# Sequence edits in a 91-residue minibinder against a MutT/Nudix family protein

The target is a MutT/Nudix family protein from Geomicrobium, possibly one domain of it.

Target sequence: MSQQKVTAYITREYAGETQLLTLTSEDTNWAGVEVPGGTVDPGETLEQALYREIAEESGICKNQLTLVKYLGHNTYQSRTTQEIMIRHNYHLIFTGDSKHVFTHSVESNDIDHGWLYHYEWKTIYNKHVIKLADKLQPGLVELYKLL

Starting binder sequence: MSRSNETPAERAIRFKAVRKFRKAAIELLKSAEGTEEEQKAQLKAKLEELAKAEGVKNIEDVYDDLIEILDDFPFDEVDKVLRMLMEIRNQ

Here is the predicted structure of the unmutated complex.
Amino acid sequence: MSQQKVTAYITREYAGETQLLTLTSEDTNWAGVEVPGGTVDPGETLEQALYREIAEESGICKNQLTLVKYLGHNTYQSRTTQEIMIRHNYHLIFTGDSKHVFTHSVESNDIDHGWLYHYEWKTIYNKHVIKLADKLQPGLVELYKLL
Amino acid sequence: MSRSNETPAERAIRFKAVRKFRKAAIELLKSAEGTEEEQKAQLKAKLEELAKAEGVKNIEDVYDDLIEILDDFPFDEVDKVLRMLMEIRNQ
Repeated sequence: MSQQKVTAYITREYAGETQLLTLTSEDTNWAGVEVPGGTVDPGETLEQALYREIAEESGICKNQLTLVKYLGHNTYQSRTTQEIMIRHNYHLIFTGDSKHVFTHSVESNDIDHGWLYHYEWKTIYNKHVIKLADKLQPGLVELYKLL
Repeated sequence: MSRSNETPAERAIRFKAVRKFRKAAIELLKSAEGTEEEQKAQLKAKLEELAKAEGVKNIEDVYDDLIEILDDFPFDEVDKVLRMLMEIRNQ
């Protein structure tokens, strides 16, 4: 069985710019920037997992989002189990109100409950390349093809 | 992450310990000194110290939780410390 993951590339239009929702945590900000995502639970569809992870990690609810496109998947091998991991990448548009930066405490039924994430809407222009964590960069490359 | 025969209070202690273990592991990556074996020994000693301070029921559960969490990290930079943690866990 391959473990499946979902990743959310959430954009908005603000002040004439397209922006990507990014996050860091206090322990990982030295290594790079992330986007929301996580593991698909047993019995979930990919879209159920997608919206659940977004809500848990950012507090953004499904009614503030429009799912625009499946960006495809990328695969990698688990460091611990040799299993093939499949990451499904999605583009969503945010339609709510949000500060340029905000902090969210993760709301989940698991070990990550209470973990603190720092969010920022970063501009994605052709001259400015946002660098995400290594496993998240392929989805951003696919997103750029659509913008 | 559930464990058998664990009370809610024990789970809270385990979760807090995992968070502190994660911080210590990441700090090793940021400021590692010495040979890889020296770094591993320093990490092991630090984690044992943290486990005692937090009063964890079973340190192996904390290692297993942390290993699972770090395997899920999208940053390649964790590969070294994850390997160290797996070696420590295996004795």

Every structure and every outcome below is computed; nothing here has been measured at the bench.

1. The first candidate carries K30M and P74A, and is expected to hurt relative to the starting design, which remains the parent. Lys30, in the binder's first helix, lies against the target's Trp30, and Met30 still does. Pro74, in the loop before helix 4, touches target Glu34, Ala133 and Leu136. Ala74 keeps the backbone pairing with Asp134 and Lys135 but touches only Leu136, plausibly because it is smaller. The two edits' shares cannot be separated.

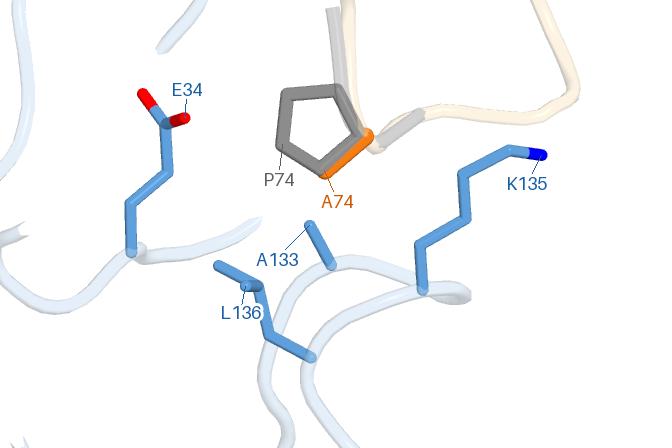
Close-up of P74A with target residues Glu34, Ala133, Lys135 and Leu136 in blue, the old side chain in gray and the new one in orange. The close-ups each come from a single predicted structure, whose polar contacts are dashed; the text follows the consensus of the predictions, so the two can differ.

2. E77L and V78E, neighbours in helix 4, are together expected to hurt badly, so the parent is unchanged. Binder Glu77 lies on target Trp30, near the like charge of Asp134. Leu77 keeps the first contact and removes the second, while Glu78 newly reaches Trp30. Elsewhere, however, Leu29 loses Trp30, and Phe75 loses Thr28 and its backbone hydrogen bond to Arg79. These losses may outweigh the gain.

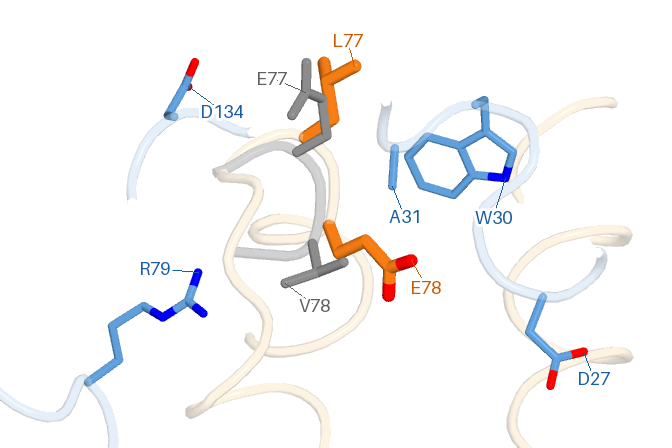
Close-up of E77L and V78E with target residues Asp27, Trp30, Ala31, Arg79 and Asp134.

3. The next candidate combines F15R in helix 1, D71E in helix 3 and E77D in helix 4. It is expected to hurt badly. Phe15 covers target Asp110 and Ile111; Arg15 touches Ile111 and His113. Asp71 hydrogen-bonds to Ser78, Thr80 and the backbone of Arg79, and forms a salt bridge with Arg79. Glu71 keeps the hydrogen bonds but not the salt bridge, perhaps because its side chain is longer. Asp77 behaves much like Glu77. Leu70 and Phe73 also lose backbone hydrogen bonds to Arg79.

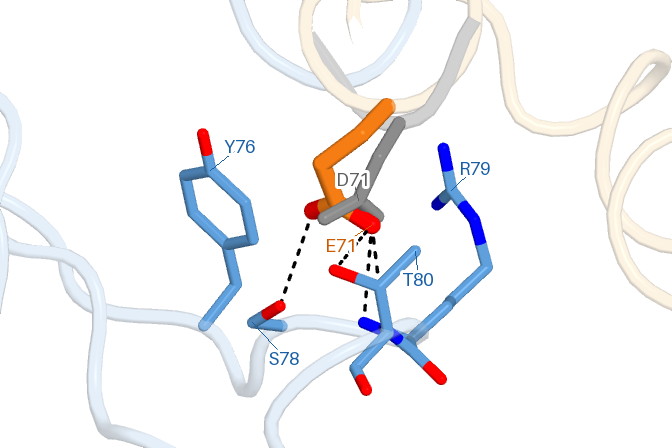
Close-up of D71E with target residues Tyr76, Ser78, Arg79 and Thr80.

4. With R19K in helix 1 and D76E and M86H in helix 4, the candidate is again expected to hurt badly. Lys19 stays on target Trp115, as Arg19 did, but His86 loses Met86's contact with Thr80. Asp76 has a backbone hydrogen bond to Asp134 and a salt bridge with Lys135. Glu76 loses both and still sits near Asp134's negative charge, which is probably an unfavorable exchange. Asp71's salt bridge with Arg79 goes too.

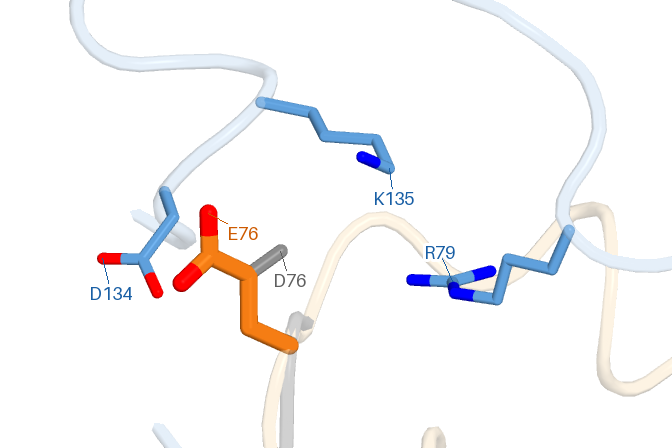
Close-up of D76E with target residues Arg79, Asp134 and Lys135.

5. D71E returns, now beside F75V in the loop before helix 4, and the pair is expected to hurt badly. Phe75 touches target Thr28, Ala31, Gly32, Glu34 and Ala133, and its backbone bonds to Arg79. The new complex is not placed reliably, so its contacts cannot be read. Valine is smaller than phenylalanine and would probably cover less of this surface.

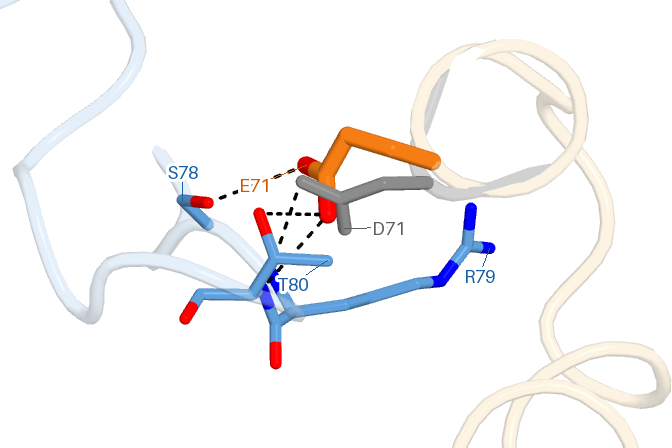
Close-up of D71E with target residues Ser78, Arg79 and Thr80.

6. V18I in helix 1, D65F in helix 3 and P74W in the loop make up a candidate that is expected to hurt badly. In the parent, Val18 rests on target Ile111, Asp65 only grazes it, and Pro74 touches Glu34, Ala133 and Leu136. No trustworthy placement emerges for the edited binder. Tryptophan's bulk at position 74 may be one cause, but the other edits could share the blame.

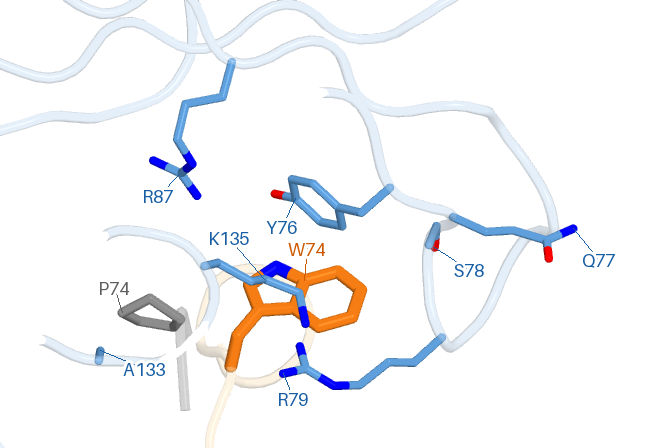
Close-up of P74W, laid onto the earlier design's pose, with target residues Tyr76, Gln77, Ser78, Arg79, Arg87, Ala133 and Lys135.

7. T35S in the loop after helix 1, D72N at the end of helix 3 and F73D just beyond it are expected to help. This candidate becomes the parent, carrying all three edits forward. Residue 35 has no lasting target contact either way. Asp72's salt bridge with target Lys5 gives way to a hydrogen bond and close contact from Asn72. Asp73 gives up Phe73's contact with Thr28 but keeps the backbone hydrogen bond to Arg79. Phenylalanine perhaps gained little from touching one small polar residue. Since Asp71 also loses its salt bridge with Arg79, the contacts do not fully explain the gain.

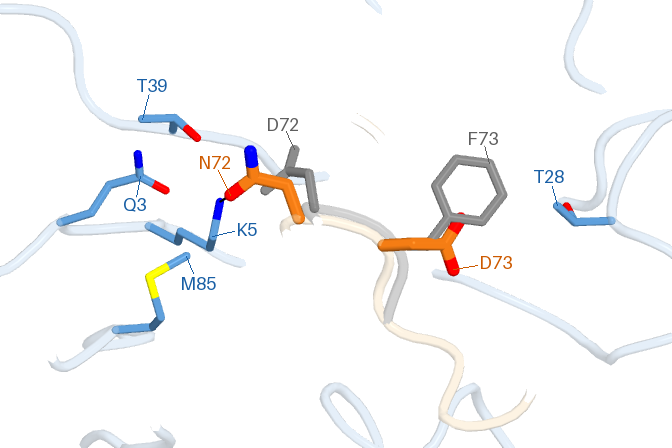
Close-up of D72N and F73D with target residues Gln3, Lys5, Thr28, Thr39 and Met85.

8. On this new parent, R22E in helix 1 and F75M in the loop are expected to hurt badly. Arg22 forms a salt bridge with target Asp27 and touches Trp115. Glu22 instead touches Thr28 and hydrogen-bonds to Trp30; reversing the charge near Asp27 is a likely cost. Met75 gains Trp30 but loses Thr28, Ala31 and Glu34. Other binder residues shift toward Trp30, while Arg19 leaves Trp115.

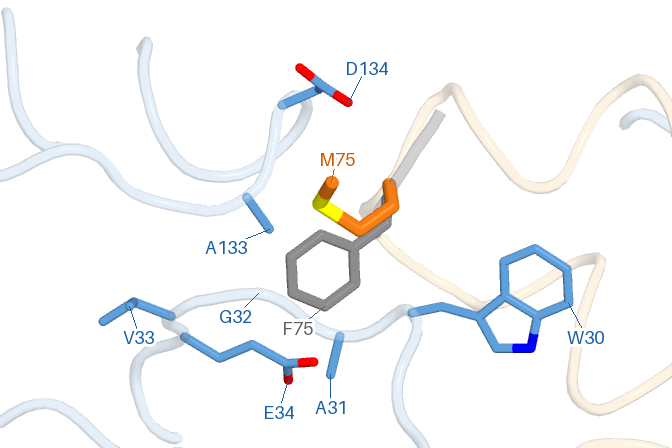
Close-up of F75M with target residues Trp30, Ala31, Gly32, Val33, Glu34, Ala133 and Asp134.

9. The candidate with R11W in helix 1, plus P74W and F75Y in the loop, is expected to hurt badly. Arg11 makes only marginal contact with target Asn109, whereas Pro74 and Phe75 both sit against Glu34 and Ala133. The edited complex has no dependable placement, so new contacts cannot be described. The bulk of Trp74 is again a possible reason, though not an isolated one.

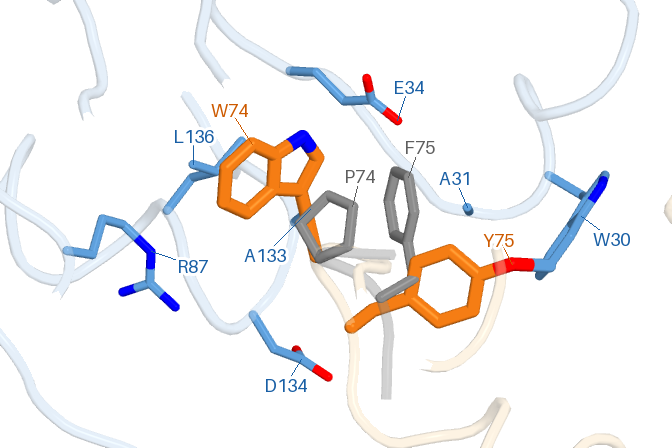
Close-up of P74W and F75Y with target residues Trp30, Ala31, Glu34, Arg87, Ala133, Asp134 and Leu136.

10. D73V in the loop, with D76M and E77D in helix 4, is expected to hurt badly. Val73 keeps the backbone hydrogen bond to target Arg79. Met76 still touches Asp134 but loses the backbone bond there and the salt bridge with Lys135, which an uncharged side chain cannot form. Asp77, shorter than Glu77, scarcely reaches Trp30. Pro74 also loses its backbone pairing with Asp134.

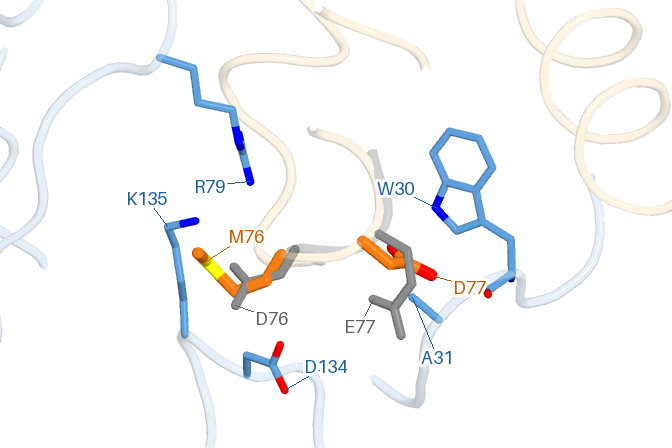
Close-up of D76M and E77D with target residues Trp30, Ala31, Arg79, Asp134 and Lys135.

11. D71E and P74E are together expected to hurt badly. Glu71 keeps Asp71's contacts and adds a hydrogen bond to the backbone of target Thr80. Glu74 forms salt bridges with Lys5 and Arg87, but loses Glu34, Ala133 and the backbone pairing with Asp134. A new negative charge in the neighbourhood of Glu34 may be costly. Even so, the contacts alone do not account for so large a drop.

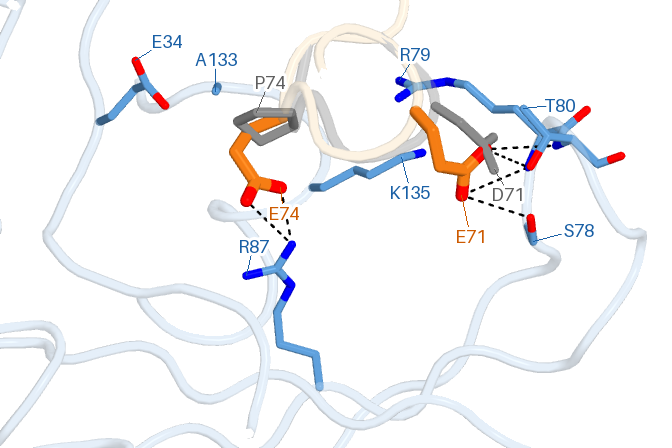
Close-up of D71E and P74E with target residues Glu34, Ser78, Arg79, Thr80, Arg87, Ala133 and Lys135.

12. F15R, D71E and N72E, one edit in helix 1 and two in helix 3, are expected to hurt badly. Arg15 hydrogen-bonds to the backbone of target Asn109 and Asp110 but leaves Ile111, which probably suits an aromatic ring better than a charge. Glu71 keeps its predecessor's contacts. Glu72 gains a salt bridge with Lys5 and a hydrogen bond to Thr39, so new polar contacts do not rescue the set.

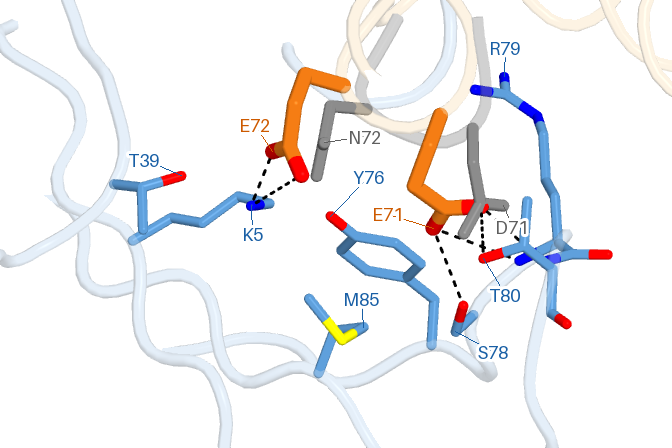
Close-up of D71E and N72E with target residues Lys5, Thr39, Tyr76, Ser78, Arg79, Thr80 and Met85.

13. F15A in helix 1, I67V in helix 3 and F75M in the loop are expected to hurt badly. Ala15, probably too small, loses target Asp110 and Ile111 altogether. Val67 merely grazes Thr80, and Met75 gives up Thr28 and Glu34. Met1 and Val18 also leave Ile111; Asp65 and Glu68 move onto it, bringing Glu68 near the like charge of Asp110.

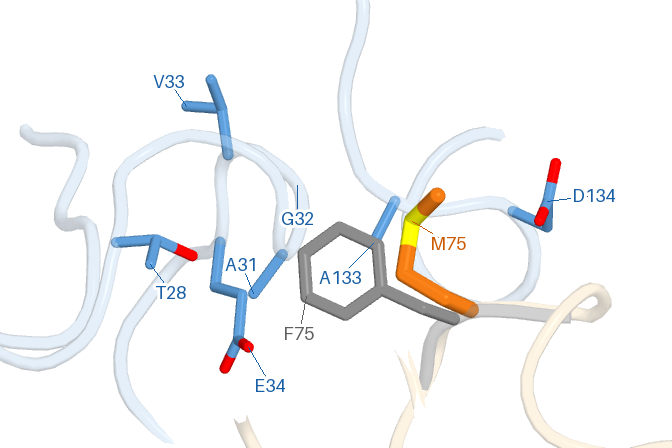
Close-up of F75M with target residues Thr28, Ala31, Gly32, Val33, Glu34, Ala133 and Asp134.

14. I69V in helix 3, F75W in the loop and D76L in helix 4 are expected to hurt badly. Val69 still touches target Ile111. Trp75 loses Thr28 but adds Val33, Leu132 and a hydrogen bond to Glu34. Leu76 retains the backbone bond to Asp134 but, being nonpolar, cannot replace the salt bridge with Lys135. That loss may matter more than Trp75's extra contacts.

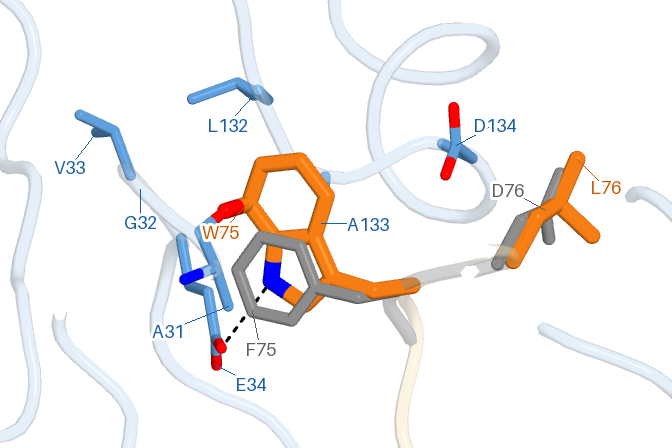
Close-up of F75W and D76L with target residues Ala31, Gly32, Val33, Glu34, Leu132, Ala133 and Asp134.

15. I69Y in helix 3 and V78Y in helix 4 are expected to hurt badly. Tyr69 keeps target Ile111 and adds Trp115; Tyr78, replacing a valine that hardly meets Arg79, reaches Thr28 and Trp30. The contacts therefore fail to explain the result. The added bulk may carry a cost they do not show.

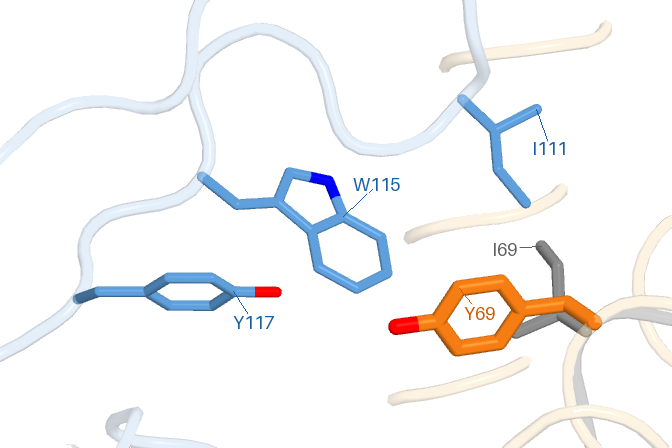
Close-up of I69Y with target residues Ile111, Trp115 and Tyr117.

16. L29G in helix 1 and D76N in helix 4 are expected to help greatly, and this candidate becomes the parent with both edits. Gly29 gives up Leu29's contact with target Trp30. Asn76 keeps the backbone bond to Asp134 and exchanges the salt bridge with Lys135 for a hydrogen bond. Losing the like charge near Asp134 is a plausible benefit. Arg19 now reaches Asp27 and the backbone of Gly114, and Lys30 the backbone of Asn29. The two edits' shares remain unknown.

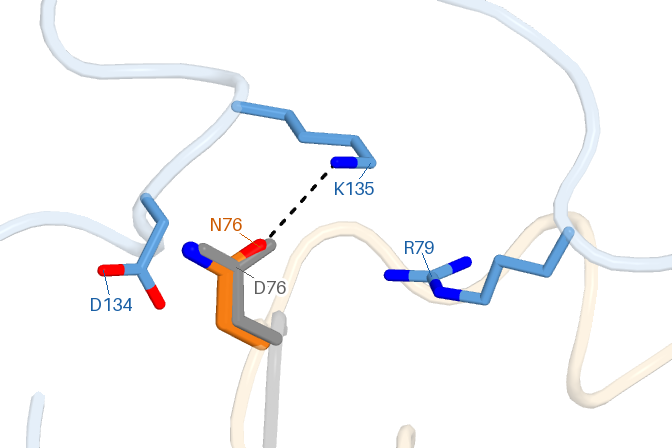
Close-up of D76N with target residues Arg79, Asp134 and Lys135.

17. Against this newer parent, K23E in helix 1, I69V in helix 3 and E77R in helix 4 are expected to hurt badly. Glu23 sits against target Asp27, where two negative charges probably repel. Val69 loses Trp115, and Arg77 still touches Trp30 but bonds to its backbone instead of Ala31's. Arg19 also loses its salt bridge with Asp27.

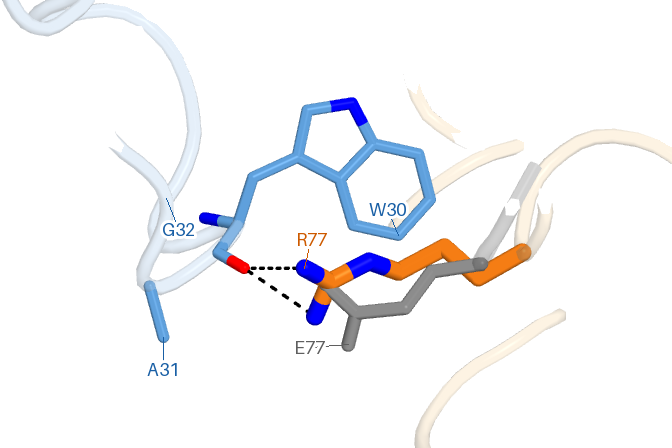
Close-up of E77R with target residues Trp30, Ala31 and Gly32.

18. D71Q in helix 3, with N76V and E77M in helix 4, is expected to hurt badly. The parent's side chains at these positions hydrogen-bond to target Ser78 and Thr80, to Lys135, and to the backbone of Ala31, respectively. The new complex cannot be placed with confidence. Valine and methionine lack the polar groups for such bonds, a likely but unisolated cause.

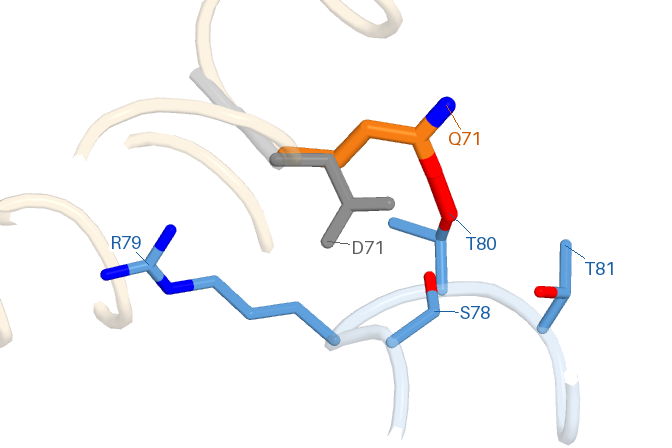
Close-up of D71Q with target residues Ser78, Arg79, Thr80 and Thr81.

The best design overall is candidate 16, which carries T35S, D72N, F73D, L29G and D76N.

Final binder sequence: MSRSNETPAERAIRFKAVRKFRKAAIELGKSAEGSEEEQKAQLKAKLEELAKAEGVKNIEDVYDDLIEILDNDPFNEVDKVLRMLMEIRNQ

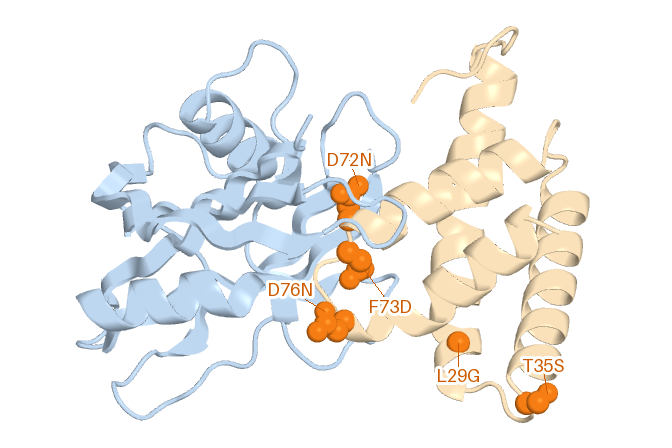
The whole final complex, with the target pale blue, the binder pale orange, and side chains that differ from the start shown as orange spheres.

**What this target wants from a binder**

The predictions favor a compact segment running from the end of helix 3 into helix 4. At 71 they favor aspartate, facing target Ser78, Arg79 and Thr80; glutamate and glutamine appear only in losing sets. Position 72 does well with asparagine beside Lys5. Proline at 74 and phenylalanine at 75 suit the surface around Glu34 and Ala133, and no replacement tried at either belongs to an improved design. At 76, asparagine can bond to Lys135 without adding negative charge near Asp134; larger acids and nonpolar side chains are best avoided. Glutamate at 77 remains the best supported choice beside Trp30.

On the other side of the interface, Phe15 and Ile69 offer nonpolar cover for Ile111. Near Asp27, positive side chains such as Arg19 look preferable to negative ones.

Most edits were tested in company, so these are preferences, not proofs. Added contacts alone are a poor guide: several candidates gain them and are still expected to bind less well.